Side-chain replacements in a nanobody designed against a Desulfosarcina protein

The target is a dinitrogenase iron-molybdenum cofactor biosynthesis domain-containing protein from Desulfosarcina, or possibly one domain of it: MTKIAIPTFRKRVSPVFDTCKHMLVINCKNGSEVGRESIFLDNMTLNERCRIIENLGVTVIICGGISEAFGKILKCVKIELTNGIAGEVEDVLSAYLDGCLDTPKFYMPGFNPNGERK

The starting binder is a 117-residue nanobody: QVQLQESGGGLVQPGGSLRLSCAASGFTDLIASYRWYRQAPGEEREFVAFIRLFVDRTNYADSVKGRFTISRDNGKNTLYLQMNSLKPEDTAVYFCVAKDLYGARSWGQGTQVTVSS

A model of the two together, with the target as the first chain:
Amino acid sequence: MTKIAIPTFRKRVSPVFDTCKHMLVINCKNGSEVGRESIFLDNMTLNERCRIIENLGVTVIICGGISEAFGKILKCVKIELTNGIAGEVEDVLSAYLDGCLDTPKFYMPGFNPNGERK
Amino acid sequence: QVQLQESGGGLVQPGGSLRLSCAASGFTDLIASYRWYRQAPGEEREFVAFIRLFVDRTNYADSVKGRFTISRDNGKNTLYLQMNSLKPEDTAVYFCVAKDLYGARSWGQGTQVTVSS
Repeated sequence: MTKIAIPTFRKRVSPVFDTCKHMLVINCKNGSEVGRESIFLDNMTLNERCRIIENLGVTVIICGGISEAFGKILKCVKIELTNGIAGEVEDVLSAYLDGCLDTPKFYMPGFNPNGERK
Repeated sequence: QVQLQESGGGLVQPGGSLRLSCAASGFTDLIASYRWYRQAPGEEREFVAFIRLFVDRTNYADSVKGRFTISRDNGKNTLYLQMNSLKPEDTAVYFCVAKDLYGARSWGQGTQVTVSS
């Protein structure tokens, strides 16, 4: 079983992870989603957010903007992190599972590989 | 760091089968997904097959669907590509690629597959 967390705003990937209010956690098994739950994150510090992610058993995060500070905090746990992503949550999740997420259609507006040279 | 080594390539007649192996070593616990790519002489590198580890979701190029199967062993350190019903257009160097949790990719050196009468 793999748990994938996606910070959300309405039905889209949240543009900011550090301060988002909602996070969707999707449970995947045998190639398919088998469940999901919505997590409320309002008023939590970055360390509290990380602790919730760890306690939930999340191993994959797909997000939009994330600060360098939060990225470093998350690297202290064994989590696959994909940032700079924009789009409808359902499209993003499907593309991630199929290995098709790394395409310009899912890049945040203004996402520039200045630190992400190919 | 992850190192990859492909094997199992060779010469085979049309309609035949081969199984490619990709042995991973190093920080293999960090691998999140594998891909097979292929490249024919004078052509661009082409996606062949993908596996998302831990979810076990797979994806294939349309040109190989139903003929090729990506899989891995129980130890999860060896990736396979079972290639059936091979055609001359499958002739290429096949590369294994691993992507880790942090987005870093590691490439193998490639193994030659030649499908010819």

The site combines a helix end (target Tyr96 to Asp98), the loop after it (Gly99, Asp102), strand residues Thr2, Cys28, Glu80 and Leu81, and loop residues Gly31 and Lys78. The nanobody's CDR2 lies against Gly31 and the helix end, while CDR3 pairs backbone to backbone with target Leu81. Numbering is sequential along each chain and follows no antibody scheme.

All structures and effects on binding are computed predictions, plausible at best, and none has been measured. Each variant is made from, and compared with, the best design so far, called the baseline. Replacements always refer to binder residues.

1. Arg35 to Leu, Arg52 to Tyr and Tyr102 to Phe. Arg35 in CDR1 hydrogen-bonds to the backbone of target Gly99. Arg52 in CDR2 forms a salt bridge with target Glu80 and both packs on Tyr96 and bonds to its backbone, while Tyr102 in CDR3 grazes target Lys75 and Ile79. Predicted binding is far weaker, and the starting design remains the baseline. No reliable pose emerges. Leucine cannot donate arginine's hydrogen bond and tyrosine may fit poorly at 52, but the effects cannot be separated.

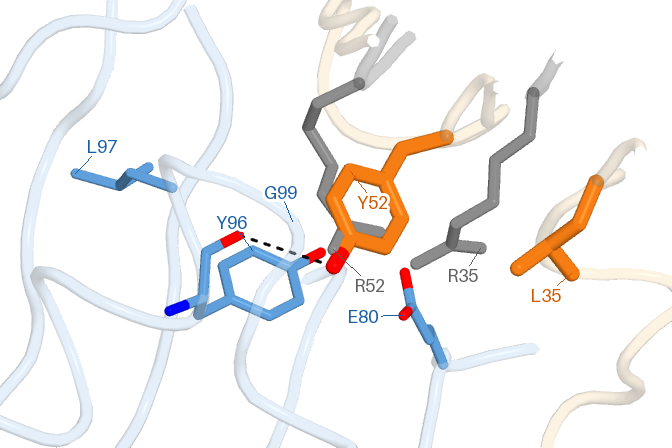
Arg52 to Tyr and Arg35 to Leu, with old side chains in gray, new ones in orange and target Glu80, Tyr96, Leu97 and Gly99 in blue. These views use one predicted model apiece and draw its polar contacts as dashes; a bond that most other predictions lack is treated as absent in the text.

2. Leu30 to Arg, Ala32 to Ser and Phe54 to Lys. The old residues make only glancing contact, with target Lys78, Glu80 and Thr2, respectively. The modelled interface improves, and all three replacements enter the baseline. Arg30 finds no steady partner, Ser32 packs on target Glu80, and Lys54 rests on target Thr59 while its backbone hydrogen-bonds to Thr2. Removing a poorly buried aromatic ring may let CDR2 settle closer, although no single replacement can be credited.

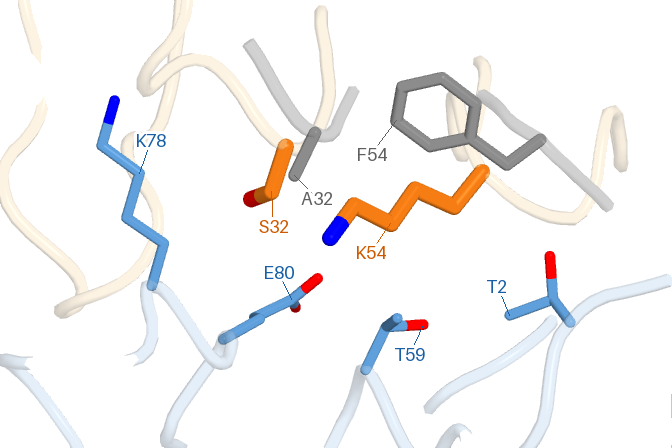
Phe54 to Lys and Ala32 to Ser, with target Thr2, Thr59, Lys78 and Glu80.

3. Val55 to Thr, Arg57 to Tyr and Tyr102 to Asn. Val55 packs among target Thr2, Cys28, Gly31 and Leu97, and pairs with the Gly31 backbone. Arg57 also bonds to that backbone, lies on Gly31 and Leu97, and forms a salt bridge with target Asp98. Tyr102 now rests on target Lys75. The combination is predicted to destabilize the complex severely and is discarded. Its placement is uncertain, but a hydroxyl in a largely nonpolar patch and the loss of charge opposite Asp98 are both plausible costs.

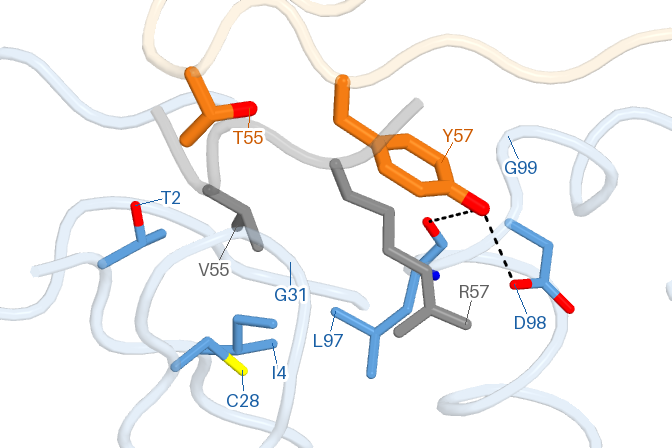
Arg57 to Tyr and Val55 to Thr, with target Thr2, Cys28, Gly31, Leu97 and Asp98.

4. Ser32 to Ala. This reverses one earlier replacement, at a CDR1 residue that packs on target Glu80. Predicted binding is essentially unchanged, so the baseline keeps serine. Alanine packs in the same way, and binder Arg52 gains a hydrogen bond to target Tyr96. The serine hydroxyl appears dispensable, which suggests that the gain in variant 2 comes from position 30, position 54 or both.

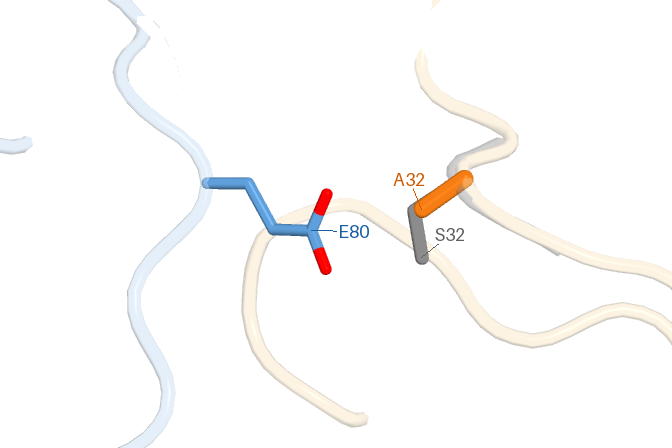
Ser32 to Ala, beside target Glu80.

5. Asn59 to Gln. Asn59 in CDR2 packs on target Asp98 and hydrogen-bonds to its backbone. The modelled interface deteriorates sharply, and asparagine stays. Glutamine still packs on and bonds to Asp98, but no longer through the target backbone, and binder Tyr102 picks up a bond to the backbone of target Lys75. The extra methylene probably carries the amide past a partner that has little freedom to follow it.

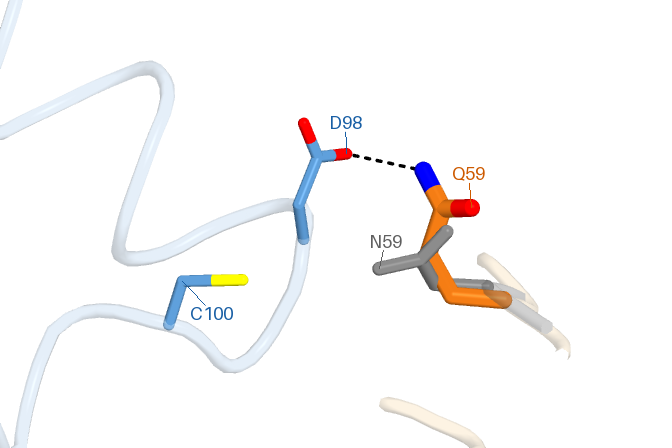
Asn59 to Gln, with target Asp98 and Cys100.

6. Asp29 to Glu, Arg57 to Leu and Tyr102 to His. In the baseline, Asp29 in CDR1 forms a salt bridge with target Lys78, Arg57 spans target Gly31, Leu97 and Asp98, and Tyr102 leans on target Lys75. Predicted binding falls steeply, leaving the baseline as it is. The binder has no well-defined position. Glutamate preserves the charge at 29, whereas leucine can reproduce none of the polar contacts of Arg57, making that replacement the likeliest suspect.

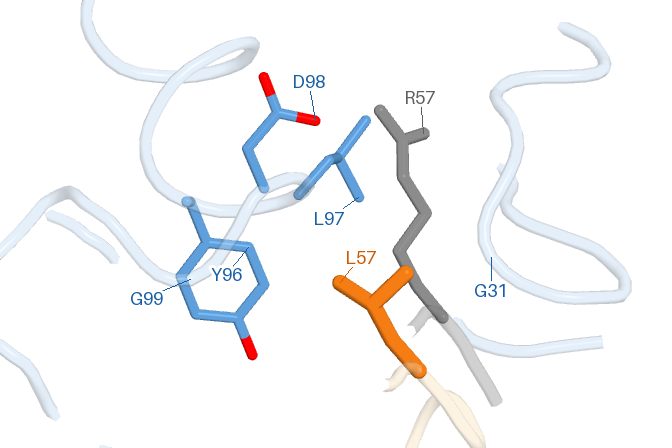
Arg57 to Leu, with target Gly31, Leu97 and Asp98.

7. Lys54 to Pro, Leu101 to Arg and Tyr102 to Thr. Lys54 touches target Thr2 and Thr59. Leu101 packs on target Lys78 and Glu80 and pairs with the Leu81 backbone, next to the contact of Tyr102 with target Lys75. The predicted complex is much less stable, and nothing is carried forward. Without a dependable pose, the reasons are conjectural: proline restricts the CDR2 backbone, arginine brings positive charge near Lys78, and threonine offers less surface than a ring.

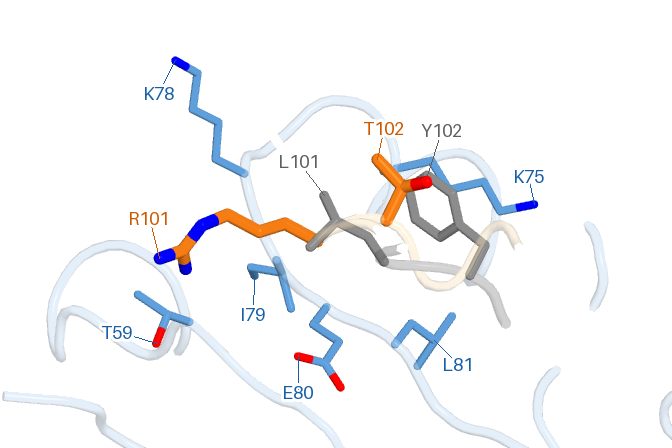
Leu101 to Arg and Tyr102 to Thr, with target Lys75, Lys78, Glu80 and Leu81.

8. Tyr102 to Trp. The tyrosine packs on target Lys75. Predicted binding is stronger, and tryptophan joins the baseline. It retains that contact, reaches target Leu81 and hydrogen-bonds to the backbone of Ile79. Elsewhere, binder Lys54 gains a salt bridge with target Glu80. The indole probably suits this spot because it combines a broad nonpolar face with a ring NH able to reach a backbone carbonyl.

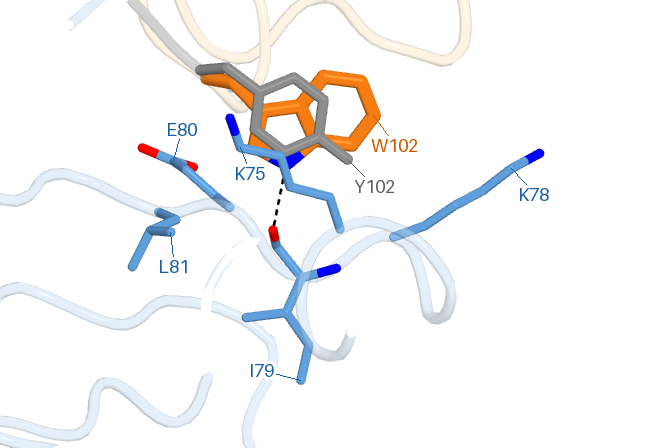
Tyr102 to Trp, with target Lys75, Ile79 and Leu81.

9. Trp102 to Asn. Tryptophan covers target Lys75 and Leu81 and bonds to Ile79. The replacement is predicted to destabilize the complex, so Trp102 is retained. Asparagine merely brushes Lys75. Binder Asp29 loses its salt bridge with target Lys78, which now lies near the like charge of binder Arg30, and Lys54 loses its polar links to target Thr59 and Glu80. A small hydrogen-bond donor seems unable to stand in for the ring, which may also steady the neighboring loops.

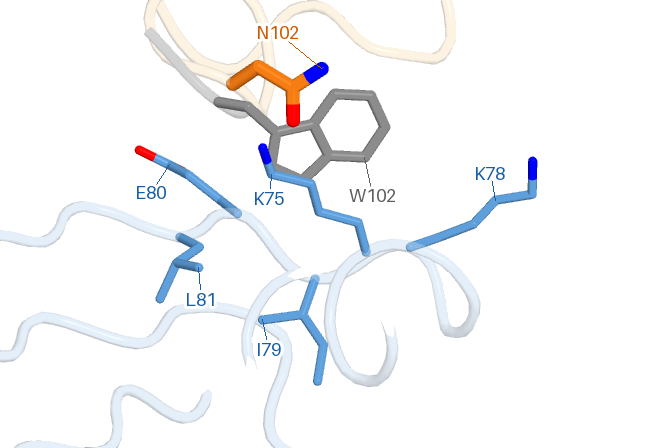
Trp102 to Asn, with target Lys75, Lys78, Ile79 and Leu81.

10. Ser32 to Ala, Arg52 to Asn and Lys54 to Ala. Ser32 packs on target Glu80, with which both basic residues form salt bridges. Arg52 also engages target Tyr96, and Lys54 contacts target Thr2 and Thr59. The modelled interface improves, and this variant becomes the baseline. Ala32 still packs on Glu80, Asn52 keeps the packing and backbone bond to Tyr96, and the Ala54 backbone still bonds to Thr2. The salt bridges to Glu80 therefore appear expendable. The contacts do not explain the gain, though shorter side chains may be cheaper to immobilize and strip of water.

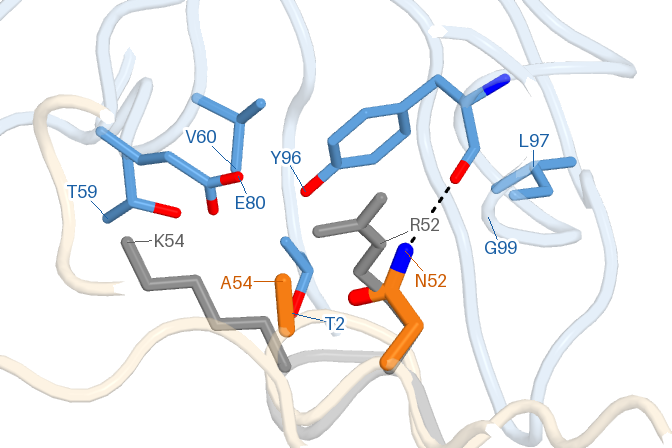
Lys54 to Ala and Arg52 to Asn, with target Thr2, Thr59, Glu80 and Tyr96.

11. Thr58 to Pro. Thr58 lies between Arg57 and Asn59 in CDR2 and has no persistent contact with the target. Predicted binding is weaker, and threonine stays. Proline makes no lasting contact either, so the effect is presumably indirect. It lacks a backbone NH and may distort the segment that presents both neighbors to target Asp98.

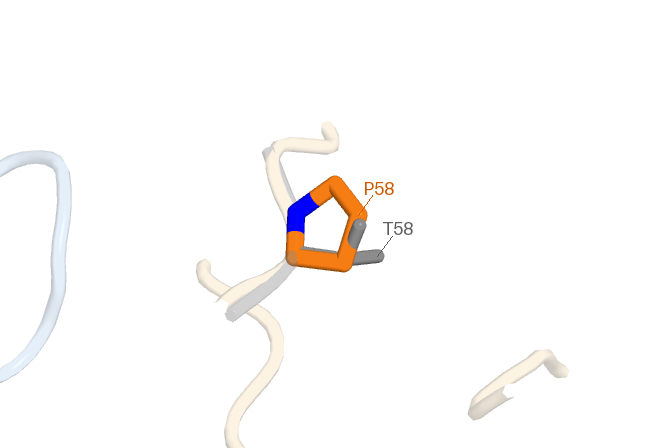
Thr58 to Pro, with no target residue close enough to be drawn.

12. Arg105 to Met. Arg105 in CDR3 forms a salt bridge with target Asp102. The modelled interface is about as good as before, and the baseline keeps arginine. Methionine only skims target Asp102 and Arg117, but binder Arg35 and Lys99 now form salt bridges with Asp102. These nearby positive charges probably compensate for the one removed.

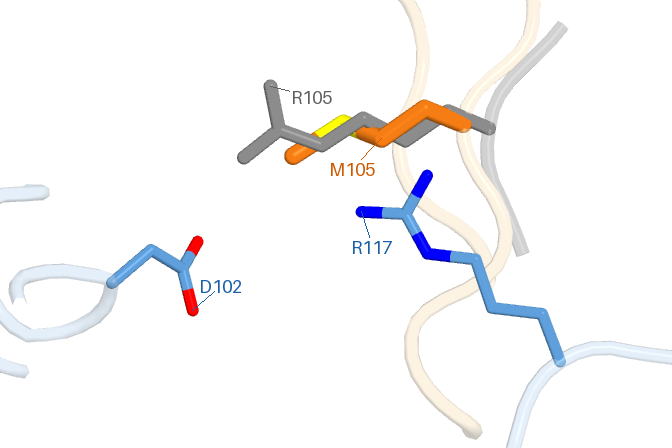
Arg105 to Met, with target Asp102 and Arg117.

13. Ala32 to Lys, Arg57 to Tyr and Leu101 to Gln. Ala32 and Leu101 both pack on target Glu80, Leu101 also covers Lys78, and Arg57 links target Gly31, Leu97 and Asp98. A large drop in predicted binding leaves the baseline in place. No convincing arrangement of the complex is found. Besides the loss of the Arg57 charge, lysine may crowd position 32, and glutamine may pack less well than leucine.

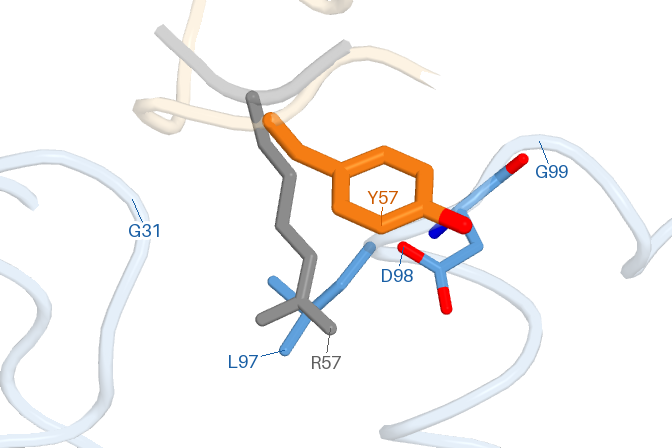
Arg57 to Tyr, laid onto the earlier design's pose, with target Gly31, Leu97 and Asp98.

14. Asp29 to Lys, Arg57 to Tyr and Asn59 to Tyr. Asp29 pairs with target Lys78, while Arg57 and Asn59 hold target Asp98 by its side chain and backbone, respectively. The modelled interface deteriorates greatly, and the variant is dropped. The pose is too uncertain to inspect. Charge reversal opposite Lys78 could be repulsive, and bulky rings are unlikely to recreate the grip on Asp98.

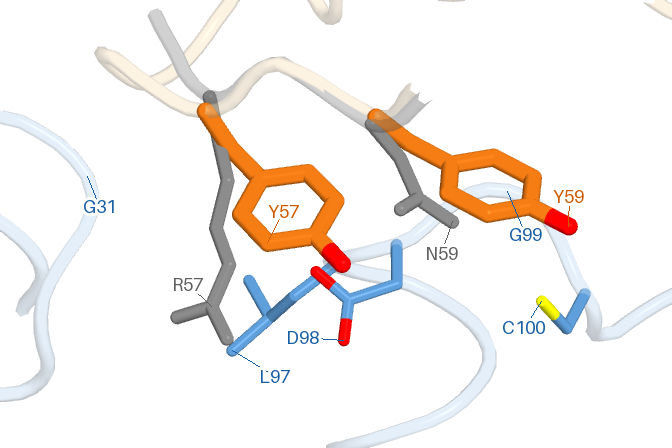
Arg57 to Tyr and Asn59 to Tyr, laid onto the earlier design's pose, with target Gly31, Leu97, Asp98 and Gly99.

15. Asp29 to Ala, Phe50 to Ile and Arg57 to Asn. Asp29 and Arg57 form salt bridges with target Lys78 and Asp98, respectively, and Phe50 lies across target Asp98 and Gly99. Predicted binding is much weaker, so the baseline stands. Ala29 hardly reaches Lys78, Ile50 packs only on Gly99, and Asn57 touches Gly31 and bonds to the Leu97 backbone without engaging Asp98. Binder Arg35 and Asn52 also let go of target Gly99 and Tyr96, although Arg105 gains packing on target Glu116. The hold on the helix end appears to loosen as a whole.

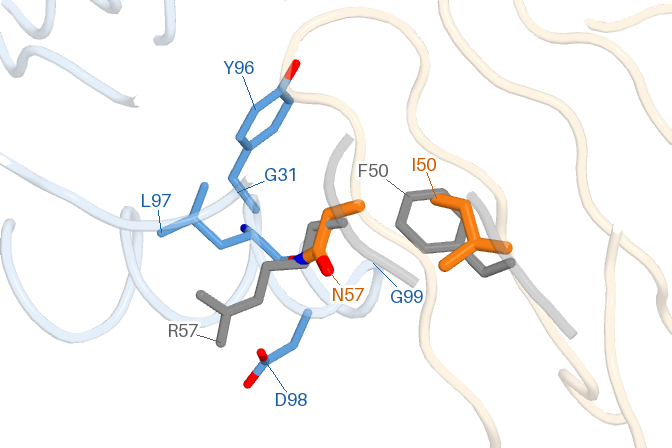
Arg57 to Asn and Phe50 to Ile, with target Gly31, Tyr96, Leu97, Asp98 and Gly99.

16. Ala32 to Glu, Arg35 to Asn and Phe50 to Arg. Ala32 sits against target Glu80, Arg35 bonds to the backbone of target Gly99, and Phe50 covers Asp98 and Gly99. These replacements are predicted to destabilize the complex heavily and are not kept. No trustworthy pose results. Glutamate may repel Glu80, asparagine may be too short to reach Gly99, and arginine may substitute poorly for the aromatic ring.

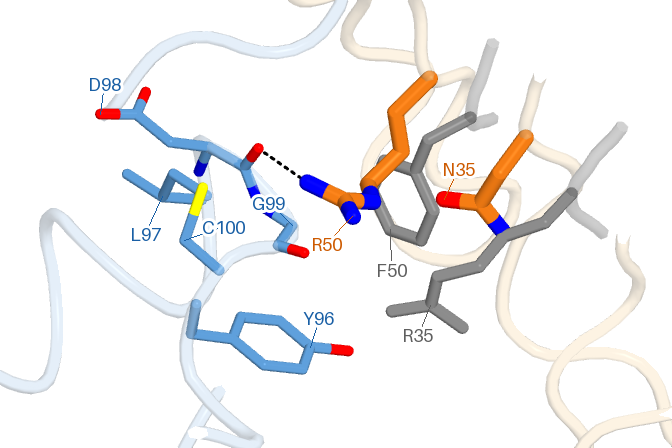
Phe50 to Arg and Arg35 to Asn, with target Asp98, Gly99 and Cys100.

The best design overall is variant 10: QVQLQESGGGLVQPGGSLRLSCAASGFTDRIASYRWYRQAPGEEREFVAFINLAVDRTNYADSVKGRFTISRDNGKNTLYLQMNSLKPEDTAVYFCVAKDLWGARSWGQGTQVTVSS

It differs from the start by Leu30 to Arg, Arg52 to Asn, Phe54 to Ala and Tyr102 to Trp. Its predicted binding is far stronger, and its interface is modelled with confidence.

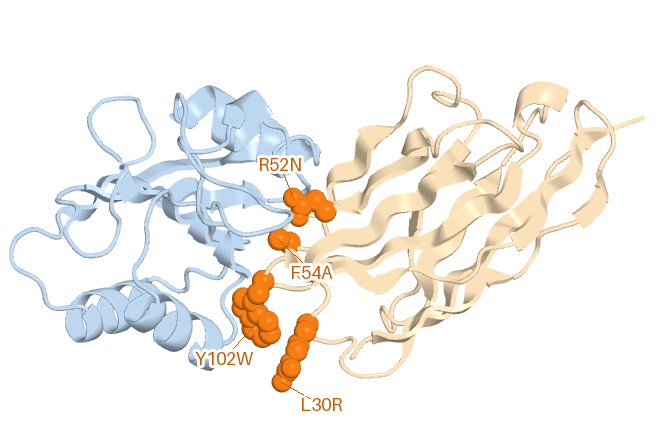
The final complex, with the target in pale blue, the binder in pale orange and side chains that differ from the start as orange spheres.

Against this target, the predictions favor a close hold on the helix end and the loop after it. Binder Asn59 supplies an amide of the appropriate length for the Asp98 backbone, Arg57 a long cation for its side chain, and Phe50 a flat cover. Asn52 and Arg35 bond to the backbones of target Tyr96 and Gly99, and nonpolar Val55 sits against Cys28 and Leu97. On the other flank, the predictions favor Trp102 over target Lys75 and Ile79, Leu101 along Lys78 and Glu80, an acid at 29 facing Lys78, and small residues at 32 and 54. Single replacements support Asn59 and Trp102 most directly. Every variant lacking Arg57 is predicted to bind far more weakly, but each also carries other replacements.

The predictions disfavor lengthening residue 59, replacing the ring at 102 with a small polar group, and putting proline at 58, and they caution against disturbing several contacts around target Asp98 at once. Salt bridges to target Glu80, and the one from binder Arg105, appear optional, whereas hydrogen bonds to the target backbone seem worth preserving.